Mutational analysis of a minibinder against a bacterial nuclear transport factor 2 family protein

The surface covered by the binder comprised several β-strands of the target, a helical segment near its C terminus and neighbouring loops. The target was a bacterial nuclear transport factor 2 family protein, or possibly one domain of it. All structures and binding effects described here were computed, not measured.

Target sequence: MDATRDSTQPSWTASKEDAAFIHREWDSRTRAQDLDGLLDLYLPDAVLESPLVPRVLDQRSGVLTGHAQLRTFFERGTSGRPNDLVRWHRTEHYQFNGHTLIWEYPRRTPDGDQVDLVEVMDLIGPKIAHHRIYWGWFAAPLLTRSGS

Starting binder sequence: DDDDDDYIYLLPYRFRNDDDQIVIILFHVYRDDDDGELHIRFMRILIFNDDDDFDIIELDGYDFNFSLDDLDL

Structure prediction before any mutation:
């Protein structure tokens, strides 16, 4: 019952159609390198957290807020690490509870080891409000900025 | 406030429990600027159910030191 879910869980902030839209479009626009379209999936004040951020932006914080910071991150991320990993796997499975969209896509290192990735996205309508990217521990050395 | 502040690793660990549910542990890990070691700030445990539903368990306050070399990679 929708009313029962609303009374016992955070209010639904997005529909199942919104979650399906974000899950499909985030991947599609990322693969197409459609930066403007990718940013349009995020609220203007959206927050993104990722251990990749320090590597890509040469900063200690892994937290970005707003389109200007996200644009810089996405621009540099399309040219860089760990996008040099051998390939990108995507499953068609995702989970959505009315607020949070969660999905996995494992990747492989050049040596063939699996790197697990989990996308956690809090949605408001068809927009991402908060995006957390979890990287499997095996990838942690690839994410650490080297001093060279 | 800026030696190793705000440097957070976000790490998943996936397995199936005894009830054949998919479980994902999401670690939030920071580096302590005084000892240079990695500490778990907190964890979220996601337990997935059958109809696009999942439970969240949050565990705070772990005082657990480790290095990247201590991980079984």
């Amino acid at each position: 019952m929708d009313a029962t879910r609303d009374s016992t869980q955070p209010s639904w902030t997005a529909s199942k159609e919104d979650a399906a839209f974000i899950h499909r479009e985030w991947d599609s626009r990322t693969r197409a390198q459609d930066l403007d379209g990718l940013l349009d999936l995020y609220l203007p004040d959206a927050v993104l957290e990722s251990p990749l951020v320090p590597r890509v932006l040469d900063q200690r914080s892994g937290v970005l807020t707003g389109h200007a910071q996200l644009r810089t991150f996405f621009e540099r991320g399309t040219s860089g690490r760990p996008n040099d990993l051998v390939r990108w796997h995507r499953t068609e499975h995702y989970q959505f509870n009315g607020h949070t969209l969660i999905w996995e896509y494992p990747r492989r290192t050049p040596d063939g080891d699996q790197v697990d990735l989990v996308e956690v996205m809090d949605l408001i309508g068809p927009k991402i409000a908060h995006h957390r990217i979890y990287w499997g521990w095996f990838a942690a050395p690839l994410l650490t900025r080297s001093g060279s | 406030d800026d030696d190793d502040d705000d440097y957070i690793y976000l790490l998943p660990y996936r397995f199936r429990n005894d009830d054949d549910q998919i479980v994902i542990i999401l670690f939030h890990v920071y580096r302590d600027d005084d000892d240079g070691e990695l500490h778990i700030r907190f964890m979220r445990i996601l337990i997935f159910n059958d109809d696009d539903d999942f439970d969240i368990i949050e565990l705070d306050g772990y005082d657990f030191n480790f290095s990247l070399d201590d991980l079984d990679l």

The 73-residue starting binder could not be placed on the target with confidence. Each mutant was made from, and compared with, the incumbent, meaning the best design up to that point. Mutations always refer to the binder.

Mutant 1. With D6L, the binder was predicted to be on par with the incumbent. Replacing a loop aspartate with leucine put a nonpolar side chain against target P54, but this contact brought no evident advantage, and the starting design was retained.

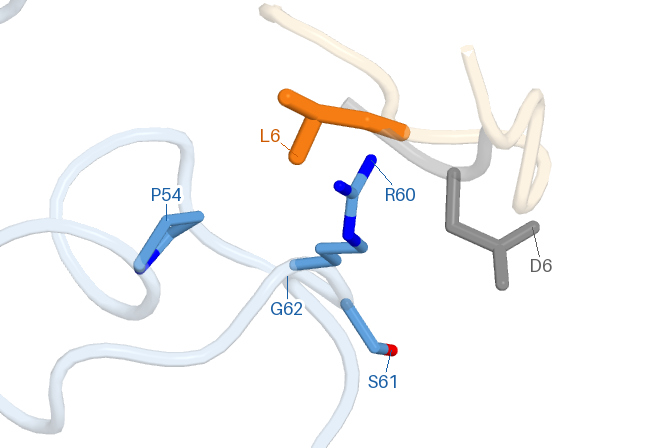
D6L near target P54, R60, S61 and G62, with the old side chain in gray, the new one in orange and target residues in blue. Throughout, dashed lines are the polar contacts of just the one model drawn; the discussion ignores those that don't recur across predictions.

Mutant 2. The L11H/R14G variant underperformed the incumbent in predicted binding. Both mutations lay in the binder's first strand, where they removed a hydrophobic side chain and a positive charge. Glycine also tends to destabilize strands, but neither design had a reliable pose from which to read a cause. The pair was discarded.

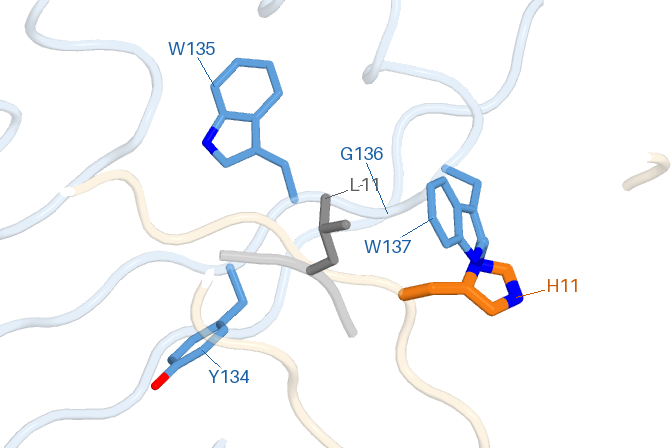
L11H with target Y134, W135, G136 and W137.

Mutant 3. Modelling placed N49L level with the incumbent. The leucine, which replaced a polar residue in the third strand, made no persistent contact with the target and was not kept.

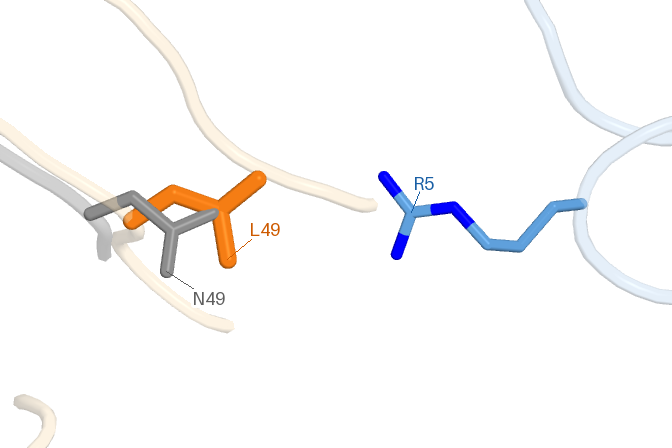
N49L with target R5.

Mutant 4. For F66M, the prediction was unchanged binding. Exchanging an aromatic loop residue for flexible methionine left the placement of the binder as uncertain as before, and F66 stayed.

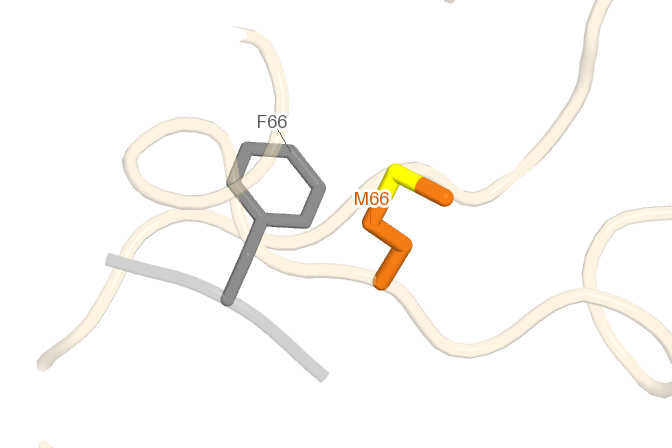
F66M, with the old binder laid onto the new pose and no target residue close enough to be drawn.

Mutant 5. Introducing F54E and L73I lowered the predicted affinity. The first replaced an aromatic ring in the fourth strand with a charge, and the second reshaped the C-terminal side chain. With no trustworthy pose before or after, contacts could not explain the decline. Neither mutation was kept.

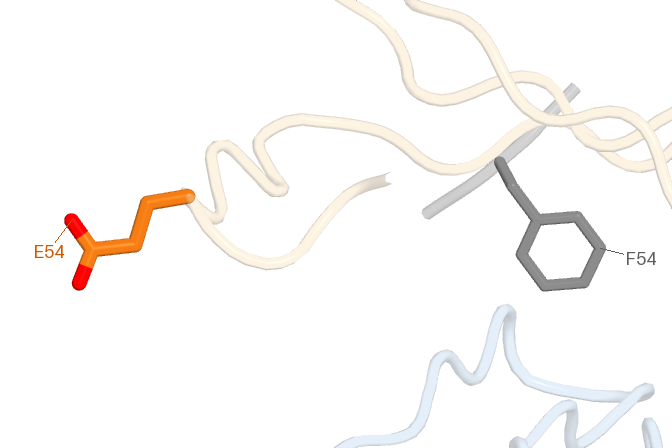
F54E, with the old binder laid onto the new pose and no target residue close enough to be drawn.

Mutant 6. Once P12A was introduced, the binder was predicted to bind more tightly. Where the proline design had lacked a defined pose, A12 in the first strand rested against target V118 and formed backbone hydrogen bonds with target W135 and W137. Proline has no amide hydrogen to donate and distorts β-strands, so its removal probably allowed this strand to pair with the target's backbone. The mutant became the incumbent.

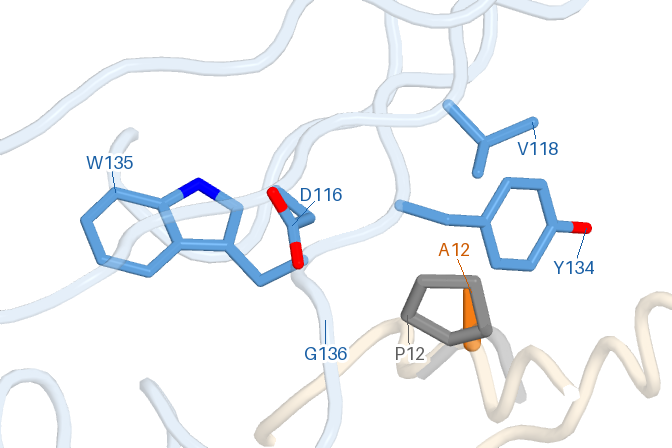
P12A with target D116, V118, Y134, W135 and G136.

Mutant 7. The L46V/D70E binder was predicted to be about as tight as the incumbent. In the third strand, valine preserved the contact that leucine had made with target I102, while loop position 70 had no lasting target contact with either acidic residue. Both substitutions were conservative, and neither was carried forward.

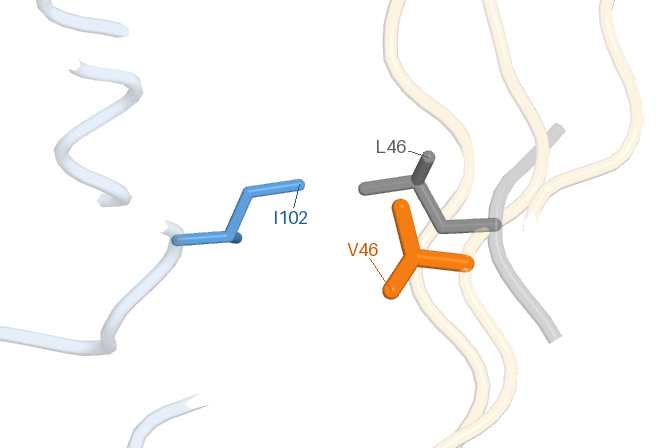
L46V with target I102.

Mutant 8. Predicted binding of the Y7S variant paralleled that of the incumbent. The loop tyrosine had lain against target V63, whereas the small serine found no stable partner. The V63 contact therefore appeared to contribute little in this design. Y7 was retained.

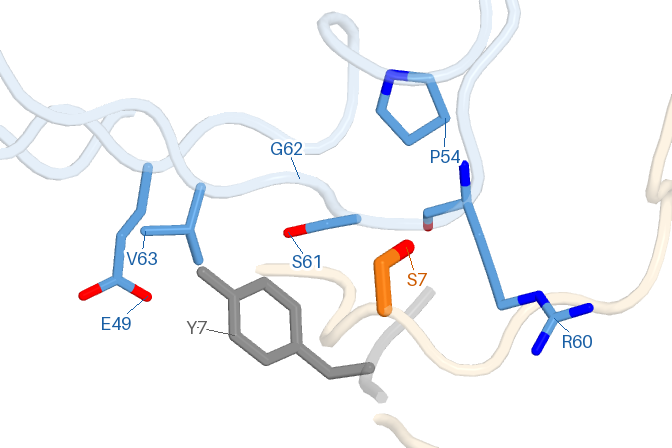
Y7S with target E49, P54, R60, S61, G62 and V63.

Mutant 9. The calculations put F48L/S67D above the incumbent. Leucine in the third strand kept phenylalanine's contact with target Q95, and loop residue 67, previously without a steady contact, now grazed target W137. Elsewhere, binder F54 gained contact with target T100, binder F66 with W137, and binder L73 with T144. The smaller residue at 48 may have let the binder settle more closely, but the two mutations were not tested separately. Both were carried forward.

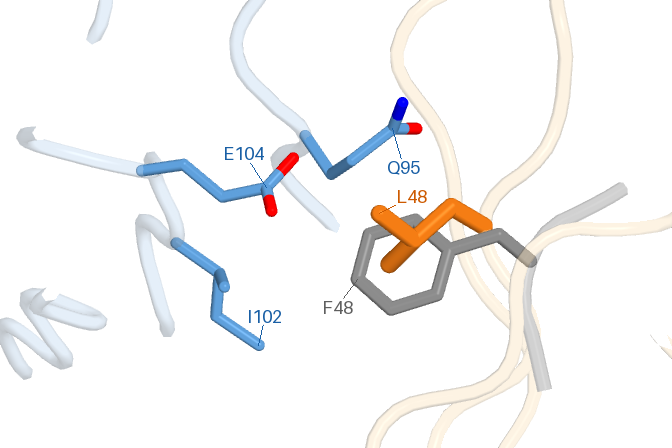
F48L with target Q95, I102 and E104.

Mutant 10. The computed verdict on L68F was reduced binding. Both side chains at this loop position lay against target W137. With phenylalanine, however, binder L73 lost its contacts with target A140 and T144, and a new salt bridge between binder D4 and target R60 apparently did not compensate. The larger ring may have displaced the binder's tail from the target helix. L68 stayed.

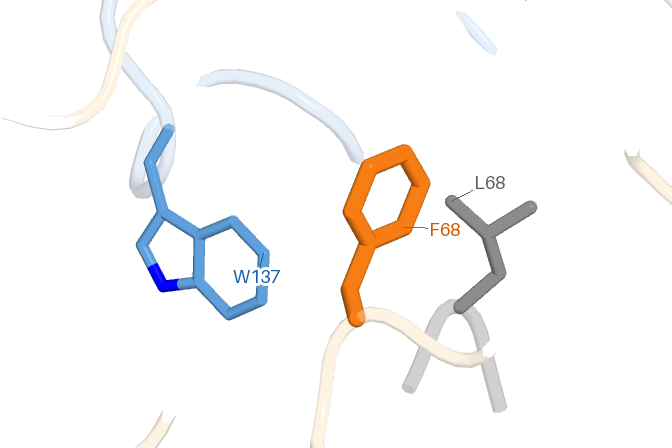
L68F with target W137.

Mutant 11. Introducing A12K and D52I weakened the predicted affinity. K12 kept the backbone bonds to target W135 and W137 and the contact with V118, reached target D116, Y134 and G136, and formed a salt bridge with target E104. Meanwhile, binder R14 lost its contact with E104, and binder L73 left target T144. In the fourth strand, I52 only brushed target Y94 and Q95 and lacked the backbone hydrogen bond that D52 had made with F96. Competition between lysine and arginine for E104, or the lost backbone bond, could have accounted for the result. The pair was discarded.

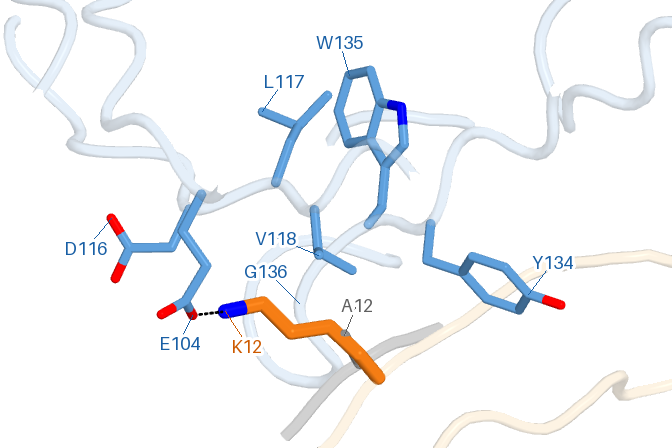
A12K with target E104, D116, V118, Y134, W135 and G136.

Mutant 12. With D72N in place, the design became a tighter binder by prediction. The aspartate in the C-terminal loop had only skimmed target T144, and the asparagine lightly touched both P141 and T144. The clearer change was distant: binder Y7 now lay against target P51 and P54 and donated a hydrogen bond to the P51 backbone. A neutral amide may have suited this uncharged stretch of helix better than a carboxylate, although the local contacts did not explain the change at Y7. This mutant became the incumbent.

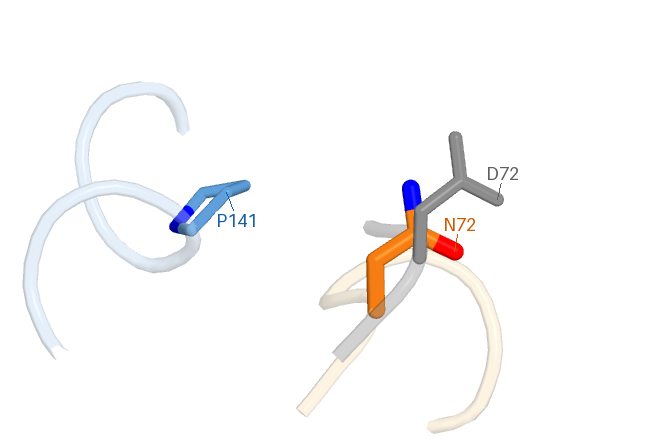
D72N with target P141.

Mutant 13. The L11R/D53T binder was predicted to be far looser than the incumbent. L11 had contacted target W137 and A140, of which arginine retained only W137. In the fourth strand, T53 gave up aspartate's contact with target N97 for marginal ones with Q95 and F96. Binder F66 also lost W137, and binder R44 came close to the like-charged target R132. A long, charged side chain was plausibly a poor match for the nonpolar patch at W137, although this mutant alone could not separate the two mutations. It was discarded.

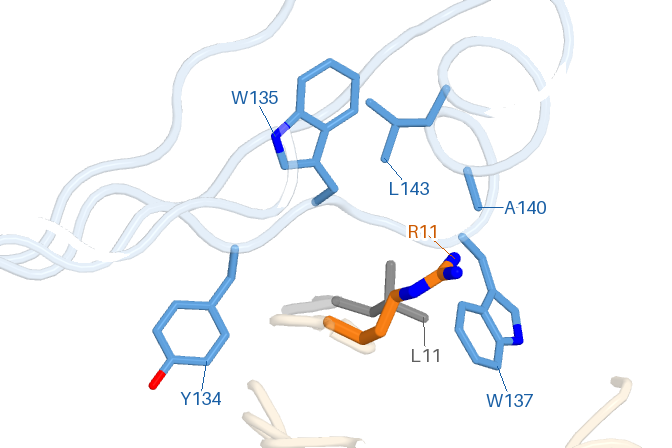
L11R with target Y134, W135, W137, A140 and L143.

Mutant 14. The Y13V/L48Y variant fell far short of the incumbent in predicted binding. In the first strand, Y13 had spanned target W137 and F138, whereas valine reached only W137. Y48 kept the contact with target Q95 and added a hydrogen bond to E104. Binder Y7 lost its hold on target P51 and P54, and binder R44 again approached target R132. The loss of aromatic surface at 13, the return of a bulky ring at 48, or both may have outweighed the new hydrogen bond. Neither mutation was kept.

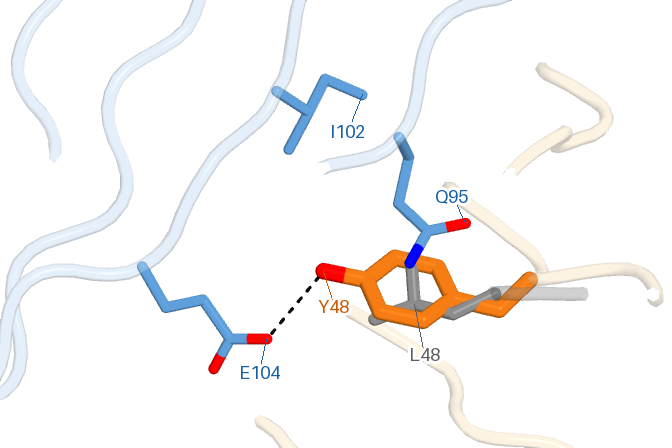
L48Y with target Q95, I102 and E104.

Mutant 15. Modelling ranked F27Y/L46A below the incumbent. Tyrosine in the second strand still lay against target W137, but alanine scarcely reached target I102, which both leucine and valine had contacted. Binder Y7 no longer rested on target P51, and binder R44 lay near target R132. Alanine may have been too small for its site, though a cost from the hydroxyl added beside W137 could not be excluded. The incumbent was unchanged.

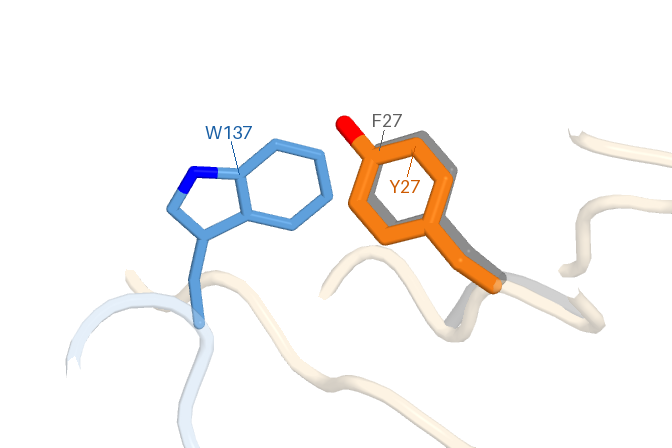
F27Y with target W137.

Mutant 16. For L71Q, the prediction was greatly reduced binding. The loop leucine had lain against target W137, while glutamine held no consistent contact. Binder L73 also left target A140, binder Y7 slipped off target P51, and binder R44 neared target R132. As this was a single mutation, it suggested that a hydrophobic side chain at 71 anchored the binder's tail to the tryptophan. L71 was retained.

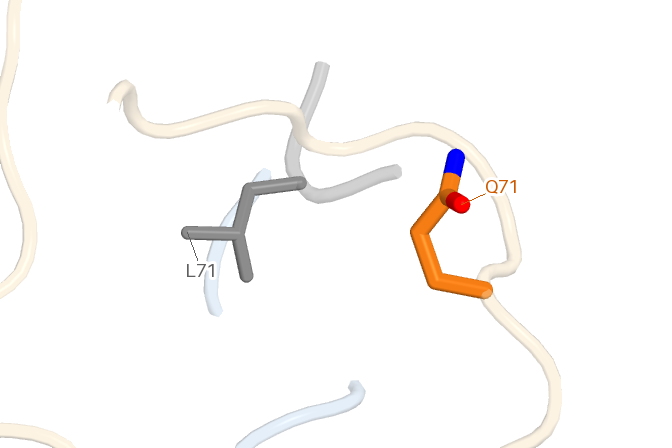
L71Q, with the old binder laid onto the new pose and no target residue close enough to be drawn.

Mutant 17. Introducing Y7W and L73W reduced the computed affinity. W7 exchanged tyrosine's hydrogen bond to the target P51 backbone for one to E49, and touched target E49, S50, P51 and G62 but no longer P54. W73 kept target A140 and gained W137 but lost T144. Binder F66 lost its contact with W137 and binder L10 its contact with target R132, which binder R44 again approached. The large indole rings may have disturbed existing packing, but their effects were not separable. Both were discarded.

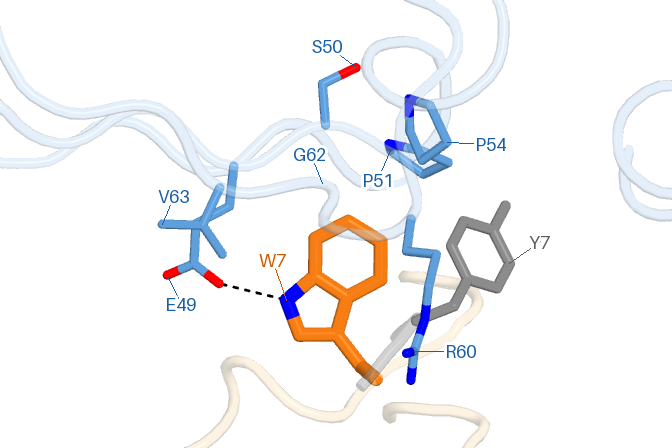
Y7W with target E49, S50, P51, P54, R60, G62 and V63.

Mutant 18. Once L11I and D53T were introduced, the binder was predicted to be tighter. I11 kept leucine's contact with target W137 but not A140, and T53 again traded target N97 for slight contacts with Q95 and F96. This design differed from mutant 13 only at position 11, so isoleucine was strongly favored over arginine there. The gain over the incumbent could not be assigned to either mutation and was not explained by the contacts, although both new residues were β-branched and may have stabilized their strands. Both were kept.

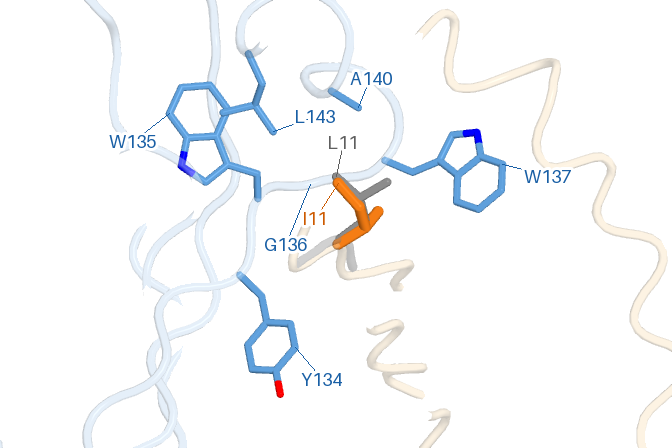
L11I with target Y134, W135, G136, W137, A140 and L143.

Mutant 18 was the best design overall. It carried L11I, P12A, F48L, D53T, S67D and D72N, had a confidently modelled interface, and was predicted to bind far better than the starting design.

Final binder sequence: DDDDDDYIYLIAYRFRNDDDQIVIILFHVYRDDDDGELHIRFMRILILNDDDTFDIIELDGYDFNFDLDDLNL

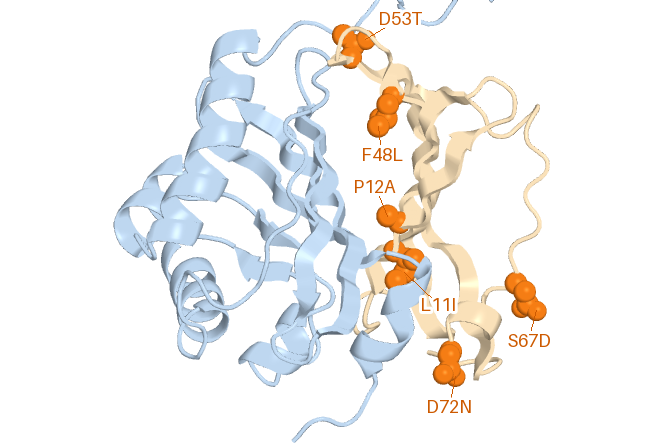
The whole final complex, with the target in pale blue, the binder in pale orange and the side chains that differ from the start as orange spheres.

The predictions favored a binder that paired with the target's backbone, through binder L10 and A12 at target W135 and W137, and through binder D52 at target F96. Alanine suited position 12. Around target W137, they favored hydrophobic or aromatic side chains, supplied by binder I11, F27, F66, L71 and Y13, the last also reaching target F138. Leucines at binder positions 71 and 73 and a neutral N72 covered the target helix at A140, P141 and T144.

On the target's sheet, the preferred design had leucine at 46 against target I102 (valine was tolerated), leucine at 48 against Q95, and phenylalanine at 54 across Q95 to N97, T100 and I102. Its polar contacts included a salt bridge from binder R14 to target E104 and hydrogen bonds from binder H28 to target Y134 and from binder Y7 to the target P51 backbone.

The predictions argued most directly against proline at 12, arginine at 11, glutamine at 71 and phenylalanine at 68. With less certainty, because the evidence came from paired mutations, they disfavored lysine at 12, smaller side chains at 13, alanine at 46, aromatic rings at 48 and tryptophan at 7 or 73. Poses that brought binder R44 near target R132 recurred among the designs predicted to be weaker, and new salt bridges or hydrogen bonds did not appear to make up for the loss of established contacts.